The starting design is an 85-residue minibinder that lays its third strand alongside a strand of a bacterial Cu-Zn superoxide dismutase, with helices flanking the pair.

Target: MKHAPYAQTMLLPLGKPRARAEVAGGSAYPKLSGRVSFYAAGKGTLLTAEFRGLPYDAAPCASNVLGFHIHAGGACTGASGSPFSDALGHYNPGDCPHPAHAGDLPPLFSNRGFAFQAFYTERFTPEEAVGKTVIVHDKRDDFTSQPAGDSGNRIGCGVIERV

Starting design: MPFYNGEEDLEEANKNKEYDVTAYYWKTGKGAIIAIQLLKPKPDVEKVEELLEELKKEMKERLKDDPELYELFLKIADIILEKVK

The predicted pose of the binder on its target:
């Protein structure tokens, strides 16, 4: 039995997302914007994440890896001096340590402010993510430190909404 | 080949400007994550195509016992290619 030509498979559209977050930077990051789209796939979720206006260091040996997580809180508000604190901690229904939280995602690579990735996670469905928040951090996630991978300050936030 | 197993070497990968894309595969008892990320805002499409084919060969072997997950990886690769064209 012959399978379909490879080019046809590569051109199939994703369809409509079940949920989406429009990410905006805090007051210190007015150019930061992004869109994270959540598609039902497999046992969980296929995501696309596109960002512009991310911070970066142009030095030759600089690391430009930014923490990227779903947080359990449903608001991008926060206390003075603590941007996005109402997003609370990482989304973690399984009560696991970092980096095994359901909301622990592959980090963003800031390429002079641009990032784009597509990924699949089994750890949640799009519907489970609705009402939570997407958070971008200003430092890399070290994938070891509790509770948040020592990812630094929260610099961008968006509420995940049903589409 | 721009492939990372887990979170090791992420900082080193981001310093390496040779590649136009990178891939992750992470599987624990808490479920699998598979990702492909662009490493340049204006990548070379032919180089992306070549790298994606190398990644597909690698992932076919790593996911030989999980064909559904491999199909999701192929879909992710299609999304990346469509984005850069």
């Amino acid at each position: 039995m012959k399978h379909a030509p490879y080019a046809q498979t590569m051109l199939l559209p994703l369809g409509k997302p079940r949920a989406r977050a429009e990410v905006a930077g805090g007051s210190a990051y007015p150019k930061l914007s992004g869109r994270v789209s959540f598609y039902a796939a497999g046992k969980g979720t296929l995501l696309t994440a596109e960002f512009r206006g991310l911070p970066y260091d142009a030095a030759p040996c600089a690391s430009n890896v930014l923490g990227f997580h779903i947080h359990a809180g449903g608001a991008c508000t926060g206390a003075s001096g603590s941007p996005f604190s109402d997003a609370l901690g990482h989304y973690n229904p399984g009560d696991c340590p970092h980096p095994a939280h359901a909301g622990d995602l592959p980090p963003l690579f800031s390429n002079r402010g641009f990032a784009f990735q597509a990924f699949y996670t089994e750890r949640f469905t799009p519907e489970e993510a609705v009402g939570k928040t997407v958070i971008v951090h200003d430092k890399r996630d070290d994938f070891t430190s509790q509770p948040a991978g020592d990812s630094g300050n929260r610099i961008g936030c968006g509420v995940i909404e049903r589409v | 080949m721009p492939f990372y197993n887990g979170e090791e070497d992420l900082e080193e990968a981001n310093k390496n400007k040779e590649y136009d894309v990178t891939a992750y595969y992470w599987k624990t008892g808490k479920g699998a994550i598979i990702a492909i990320q662009l490493l340049k805002p204006k990548p070379d499409v032919e180089k992306v195509e070549e790298l994606l084919e190398e990644l597909k060969k690698e992932m076919k072997e790593r996911l030989k016992d999980d064909p559904e997950l491999y199909e999701l990886f192929l879909k992710i690769a299609d999304i990346i290619l469509e984005k850069v064209k």

Binder residues 32 to 38 form backbone hydrogen bonds with target Glu122, Tyr120, Ala118 and Phe116. Helix 3 covers the target patch around Leu46, Phe116 and Tyr120, while helix 1 meets target loops near Asn64, Phe109 and Phe143. All structures and outcomes here are computed by comparing predicted interfaces, and none is measured.

The first round makes L39F, P41M and E53D, which are predicted to weaken affinity. In the loop after strand 3, Phe39 keeps leucine's contact with target Phe109 and adds a backbone hydrogen bond to Asn111, while Met41 reaches target Arg52 as well as Phe114. Asp53 lies off the interface. Binder residue 32 loses its backbone pairing with target Glu122, which may outweigh these gains. The start remains the incumbent.

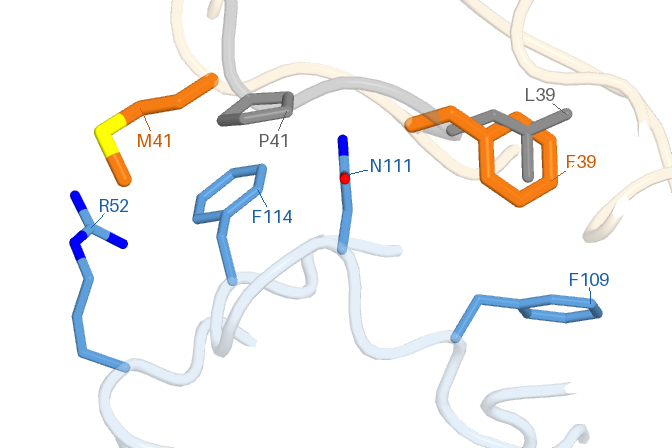
L39F and P41M near target Arg52, Phe109, Asn111 and Phe114, with old side chains gray, new ones orange and target residues blue. Dashes in these pictures mark polar contacts in a single prediction; the text follows the consensus of the predictions, so the two can differ.

Next come E7L, P41L and L72I, and predicted binding moves upward. Loop position 7 had no steady partner, but as leucine it meets target Phe143, plausibly burying more nonpolar surface. Leu41 still touches target Phe114, and Ile72 in helix 3 still touches Tyr120. Credit cannot be divided, and all three carry forward.

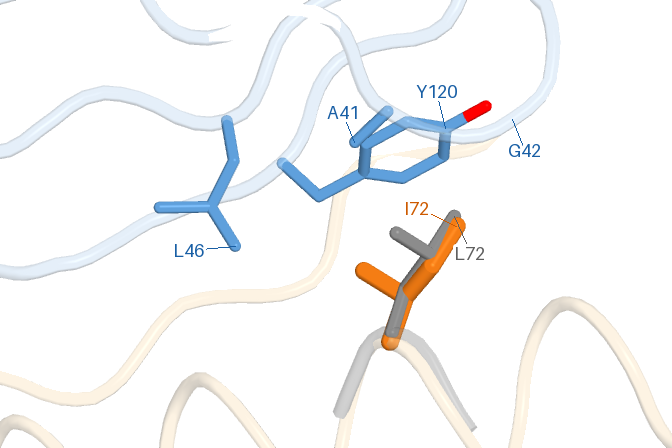
L72I beside target Ala41, Gly42, Leu46 and Tyr120.

A32S, A35S and L39N are likely beneficial for binding relative to the incumbent. On strand 3, Ser35 keeps alanine's contacts with target Pro106 and Phe119 and adds a hydrogen bond to Gln117, suggesting that a small hydroxyl suits this spot. Ser32 retains its bonds to target Glu122, and Asn39 stays against Phe109. This design becomes the incumbent.

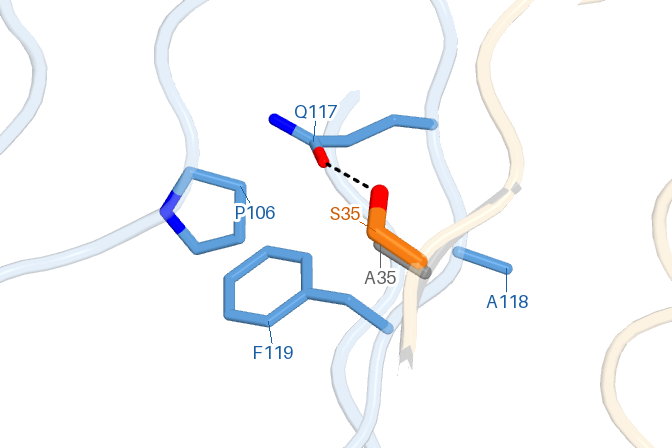
A35S among target Pro106, Gln117, Ala118 and Phe119.

Consider K30G with L51N, a pair predicted to help binding. Loop residue 30 gives up contact with target Cys96 and, as glycine, only grazes Arg123. Position 51 in helix 2 has no steady partner either way. Binder Leu41 picks up target Arg112, but the contacts do not clearly explain the gain. Both edits are kept.

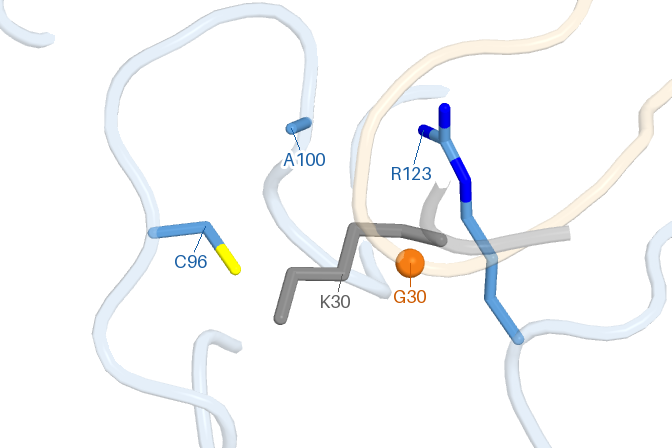
K30G near target Cys96, Ala100 and Arg123.

If L38N and N39D are made, binding is likely to be far poorer. Leu38 ends strand 3, pairing with target Phe116 and nestling against both its ring and that of Phe114. Asn38 exchanges this for a hydrogen bond to target Arg112, Asp39 leaves Phe109, and the binder shifts. Polar groups seem poor substitutes for leucine in this aromatic corner.

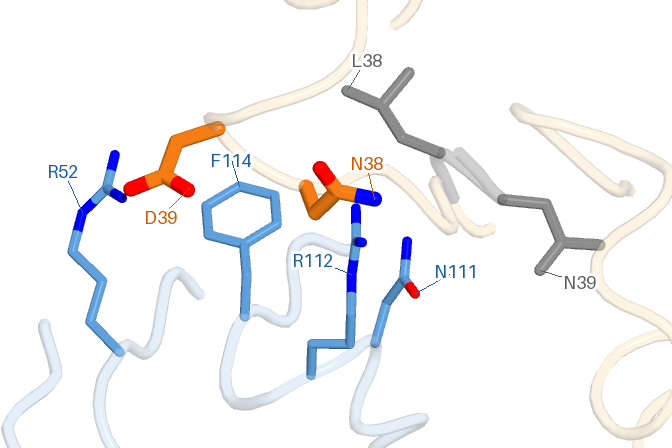
L38N and N39D near target Arg52, Asn111, Arg112 and Phe114, with the old binder laid onto the new pose.

G30D, I34V and I72L are predicted to weaken affinity sharply. Val34 keeps the strand's backbone bond to target Tyr120 but loses isoleucine's side-chain contact, while Leu72 still touches that tyrosine. Asp30 sits at the fringe of target Glu122. Thinner packing and like charges may both contribute.

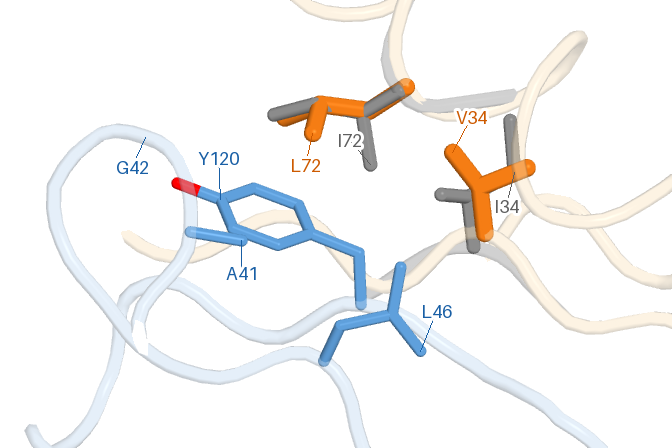
I34V and I72L around target Ala41, Gly42, Leu46 and Tyr120.

With L41E and R62K, the predicted direction for binding is downward. Glu41 forms a salt bridge with target Arg52 and keeps Phe114, but loses leucine's contact with Arg112. Position 62 in helix 2 has no steady partner. The new charge pair may not repay the cost of stripping water from a carboxylate beside an aromatic ring.

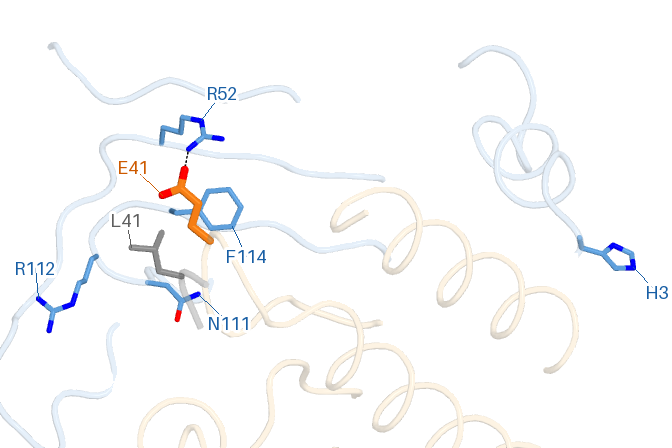
L41E near target His3, Arg52, Asn111, Arg112 and Phe114.

P43T and I72W are likely very detrimental to binding. Trp72 extends beyond target Tyr120 to Ala41 and Leu46, while loop residue 43 remains off the interface. Across the binder, Leu7 loses target Pro99 and Asn14 loses its packing with Asn64. The bulky ring may disturb the overall seating, though losing the proline could also matter.

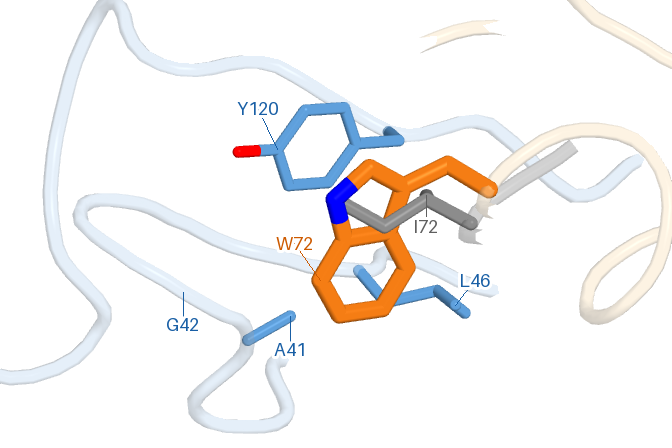
I72W against target Ala41, Gly42, Leu46 and Tyr120.

Now take L10D, K40L and V84A, which hurt predicted binding badly. Leu10 in helix 1 rests against target Pro107 and Phe143, whereas Asp10 hydrogen-bonds to Ser63 in a shifted pose. Leu40 loses the loop's backbone bond to target Asn111, and Ala84 gives up a marginal touch on Met1. Putting a charge into a nonpolar contact is a plausible cause.

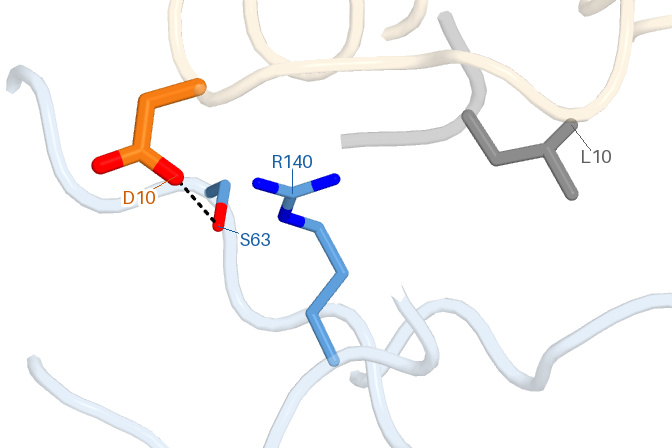
L10D near target Ser63 and Arg140, with the old binder laid onto the new pose.

If K15V, I80S and K83I go in, poorer binding is expected. In helix 3, Ser80 largely relinquishes isoleucine's hold on target Phe116 and Ala118. Ile83 finds target Ala7 and Gln8 but cannot supply lysine's salt bridge to Glu50 or its hydrogen bond to Ala4. Val15 in helix 1 loses target Ala62. The new contacts apparently fail to compensate.

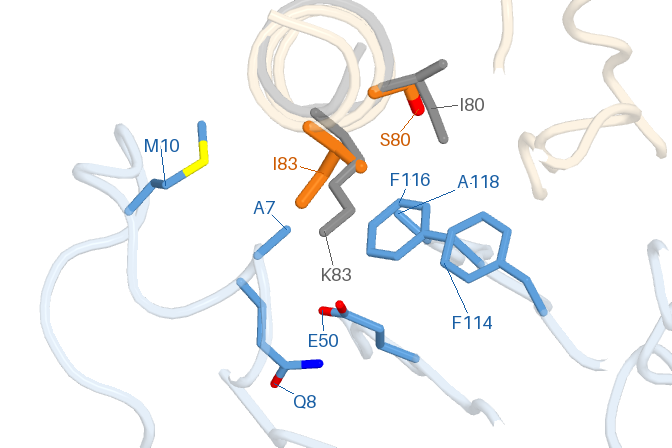
K83I and I80S near target Ala7, Gln8, Glu50, Phe114, Phe116 and Ala118.

The round with A13I, N14D and I36T lowers predicted affinity. In helix 1, Ile13 makes firmer contact with target Phe109, and Asp14 keeps asparagine's partners, including the Asn64 backbone. Thr36 preserves strand pairing with target Ala118. These local contacts do not explain the drop, although binder Leu7 and Glu11 lose packing elsewhere.

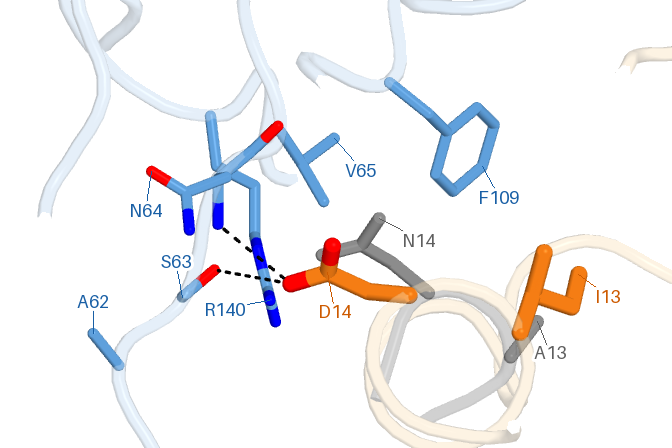
N14D and A13I near target Ser63, Asn64, Val65 and Phe109.

For L7I with L41E, predicted binding heads downward. Ile7 keeps target Phe143 but trades Pro99 for Pro107. Glu41 again gains target Arg52 at the expense of Arg112. Seeing this glutamate in another weaker design casts suspicion on it, though it is never tested alone.

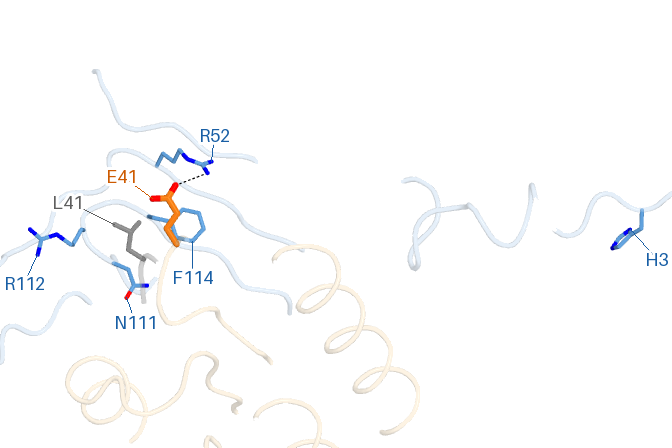
L41E beside target Arg52, Arg112 and Phe114.

N14Y and S32A are likely neutral for binding, and the incumbent stays. Tyr14 retains target Asn64, Val65 and Phe109, adds Ser63, and hydrogen-bonds to Asn64 and the Ser110 backbone. Ala32 makes the same Glu122 contacts as serine. Unless the edits cancel, position 14 has room for a ring and position 32 does not need its hydroxyl.

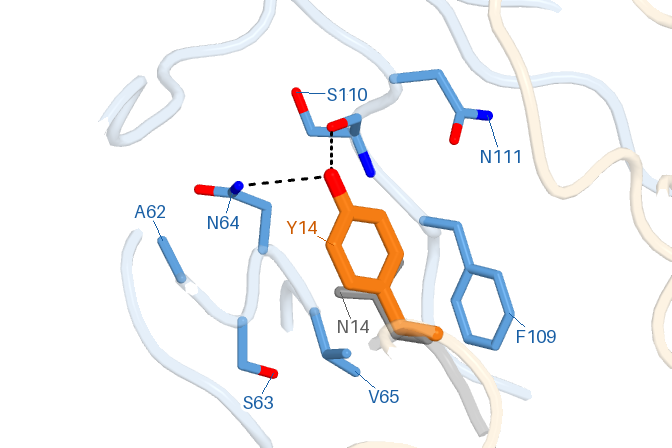
N14Y among target Ser63, Asn64, Val65, Phe109 and Ser110.

Turn to E11L, Y24I and I33V, which are predicted to hurt binding. Leu11 in helix 1 cannot make glutamate's salt bridge to target Arg140 or its hydrogen bond to Ser63. On strand 2, Ile24 loses tyrosine's contact with target Pro106 and its bond to Gln117. Val33 keeps isoleucine's partners, so the lost interactions at 11 and 24 are the likelier cause.

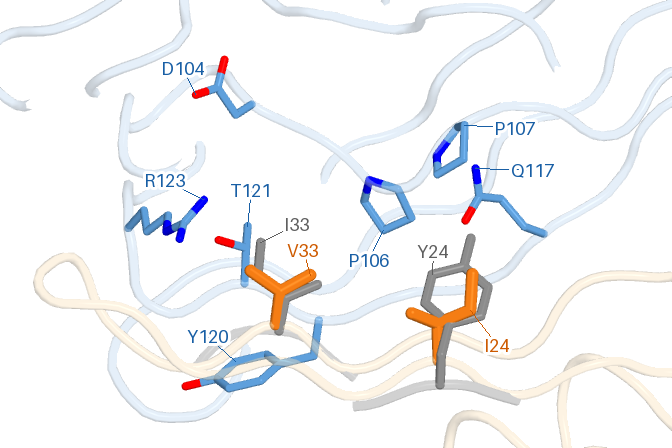
I33V and Y24I near target Pro106, Pro107, Gln117, Thr121 and Arg123.

If the edits are L7Q and K17Y, binding is likely to be much poorer. Gln7 reaches target Phe143 but not Pro99, and Tyr17, like lysine, only skirts Asn111. Binder Asn14 also loses its bond to the target Asn64 backbone. An amide probably suits the nonpolar site at 7 less well than leucine.

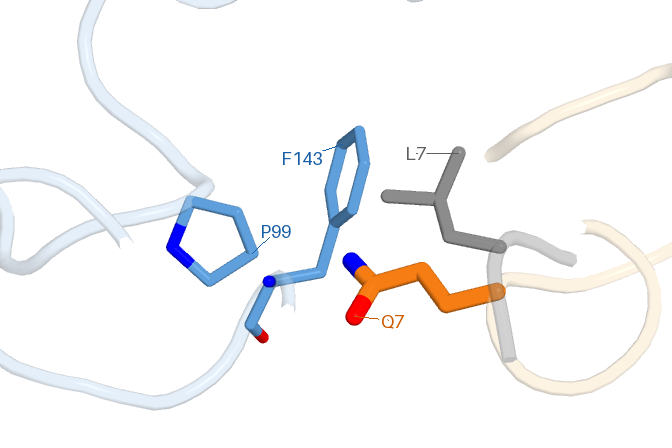
L7Q beside target Pro99 and Phe143.

K15I and S35L bring a large fall in predicted affinity. Leu35 still touches target Gln117 and Phe119 but loses Pro106 and serine's hydrogen bond. Ile15 keeps target Ser63 while losing Cys61 and Ala62. Since alanine and serine both fit at 35, leucine may crowd the paired strands.

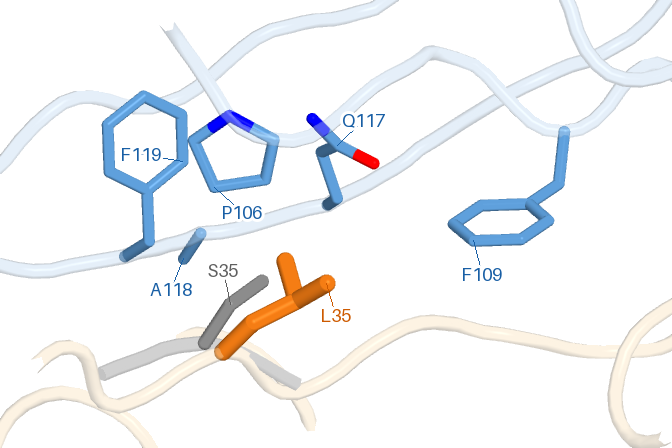
S35L among target Pro106, Phe109, Gln117, Ala118 and Phe119.

Under G29T, L41Q and I79V, the computed trend in binding is downward. Val79 in helix 3 no longer reaches target Leu46 or Thr48, and Gln41 keeps Phe114 but loses Arg112. Loop residue 29 gives up only a glancing contact with target Ala100. Reduced nonpolar coverage is a reasonable explanation.

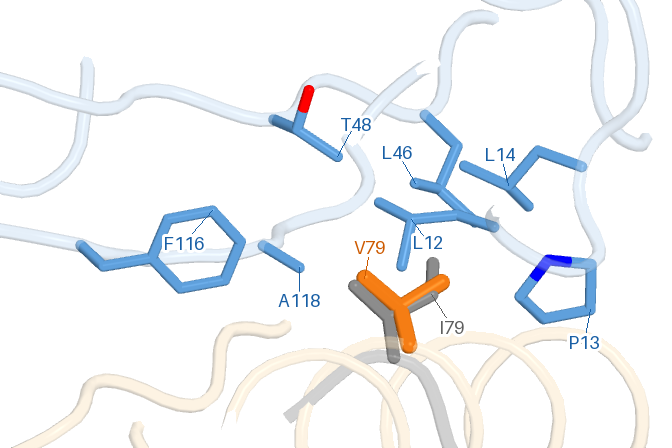
I79V near target Leu14, Leu46, Thr48, Phe116 and Ala118.

S32D, I33A and I36G are likely to be strongly detrimental to binding. Asp32 loses the backbone bonds to target Glu122, perhaps through charge repulsion, and Ala33 loses isoleucine's contacts with Pro106, Thr121 and Arg123. Gly36 still pairs with target Ala118, but glycine may loosen the strand.

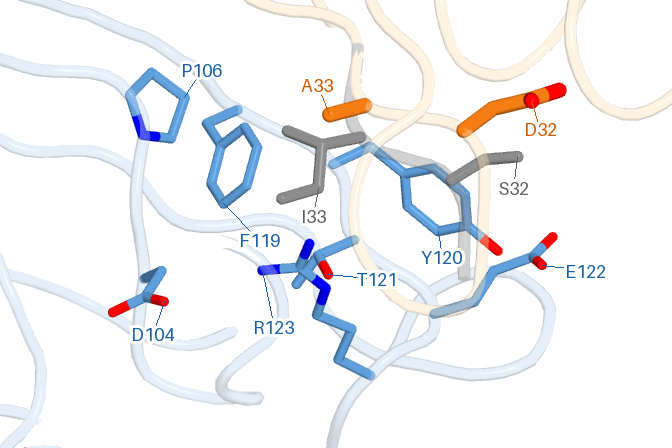
I33A and S32D near target Pro106, Tyr120, Thr121, Glu122 and Arg123.

The best design overall is the incumbent from round four, predicted to bind far better than the start through a confidently modelled interface. It carries E7L, K30G, A32S, A35S, L39N, P41L, L51N and L72I.

Final design: MPFYNGLEDLEEANKNKEYDVTAYYWKTGGGSIISIQLNKLKPDVEKVEENLEELKKEMKERLKDDPELYEIFLKIADIILEKVK

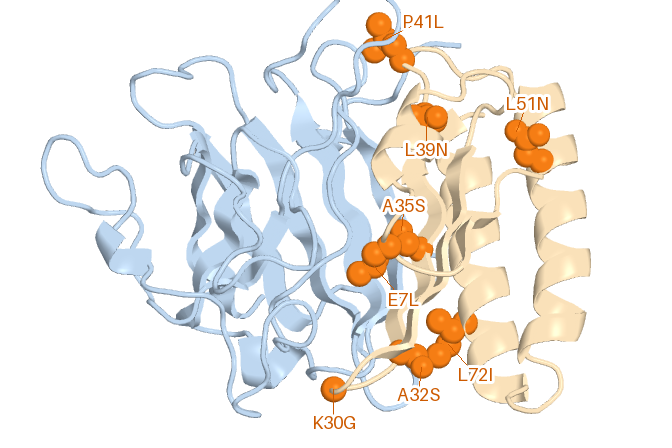
The whole final complex, with the target pale blue, the binder pale orange and side chains that differ from the start as orange spheres.

Because every round combines edits, preferences at single positions are inferences. The predictions favor an intact binder strand paired with target residues 116 to 122. It wants a small, uncharged residue at 32, isoleucine at 33 and 34, a small side chain at 35 (serine can bond to target Gln117), and leucine at 38 against target Phe114 and Phe116.

Around that strand, they favor nonpolar coverage: binder Leu7 and Leu10 at target Phe143 and the nearby prolines, Leu41 at Phe114, and Ile72, Ile76, Ile79 and Ile80 across the patch formed by Leu46, Phe116, Ala118 and Tyr120. Polar partners worth preserving are binder Glu11 with target Arg140, binder Asn14 or Tyr14 with target Asn64, binder Tyr24 with target Gln117, and binder Lys83 with target Glu50.

The predictions argue against acids at binder positions 10, 32 and 41, polar replacements at 7 and 38, extra bulk at 35 and 72, and trimming the isoleucines that cover the target's nonpolar surface.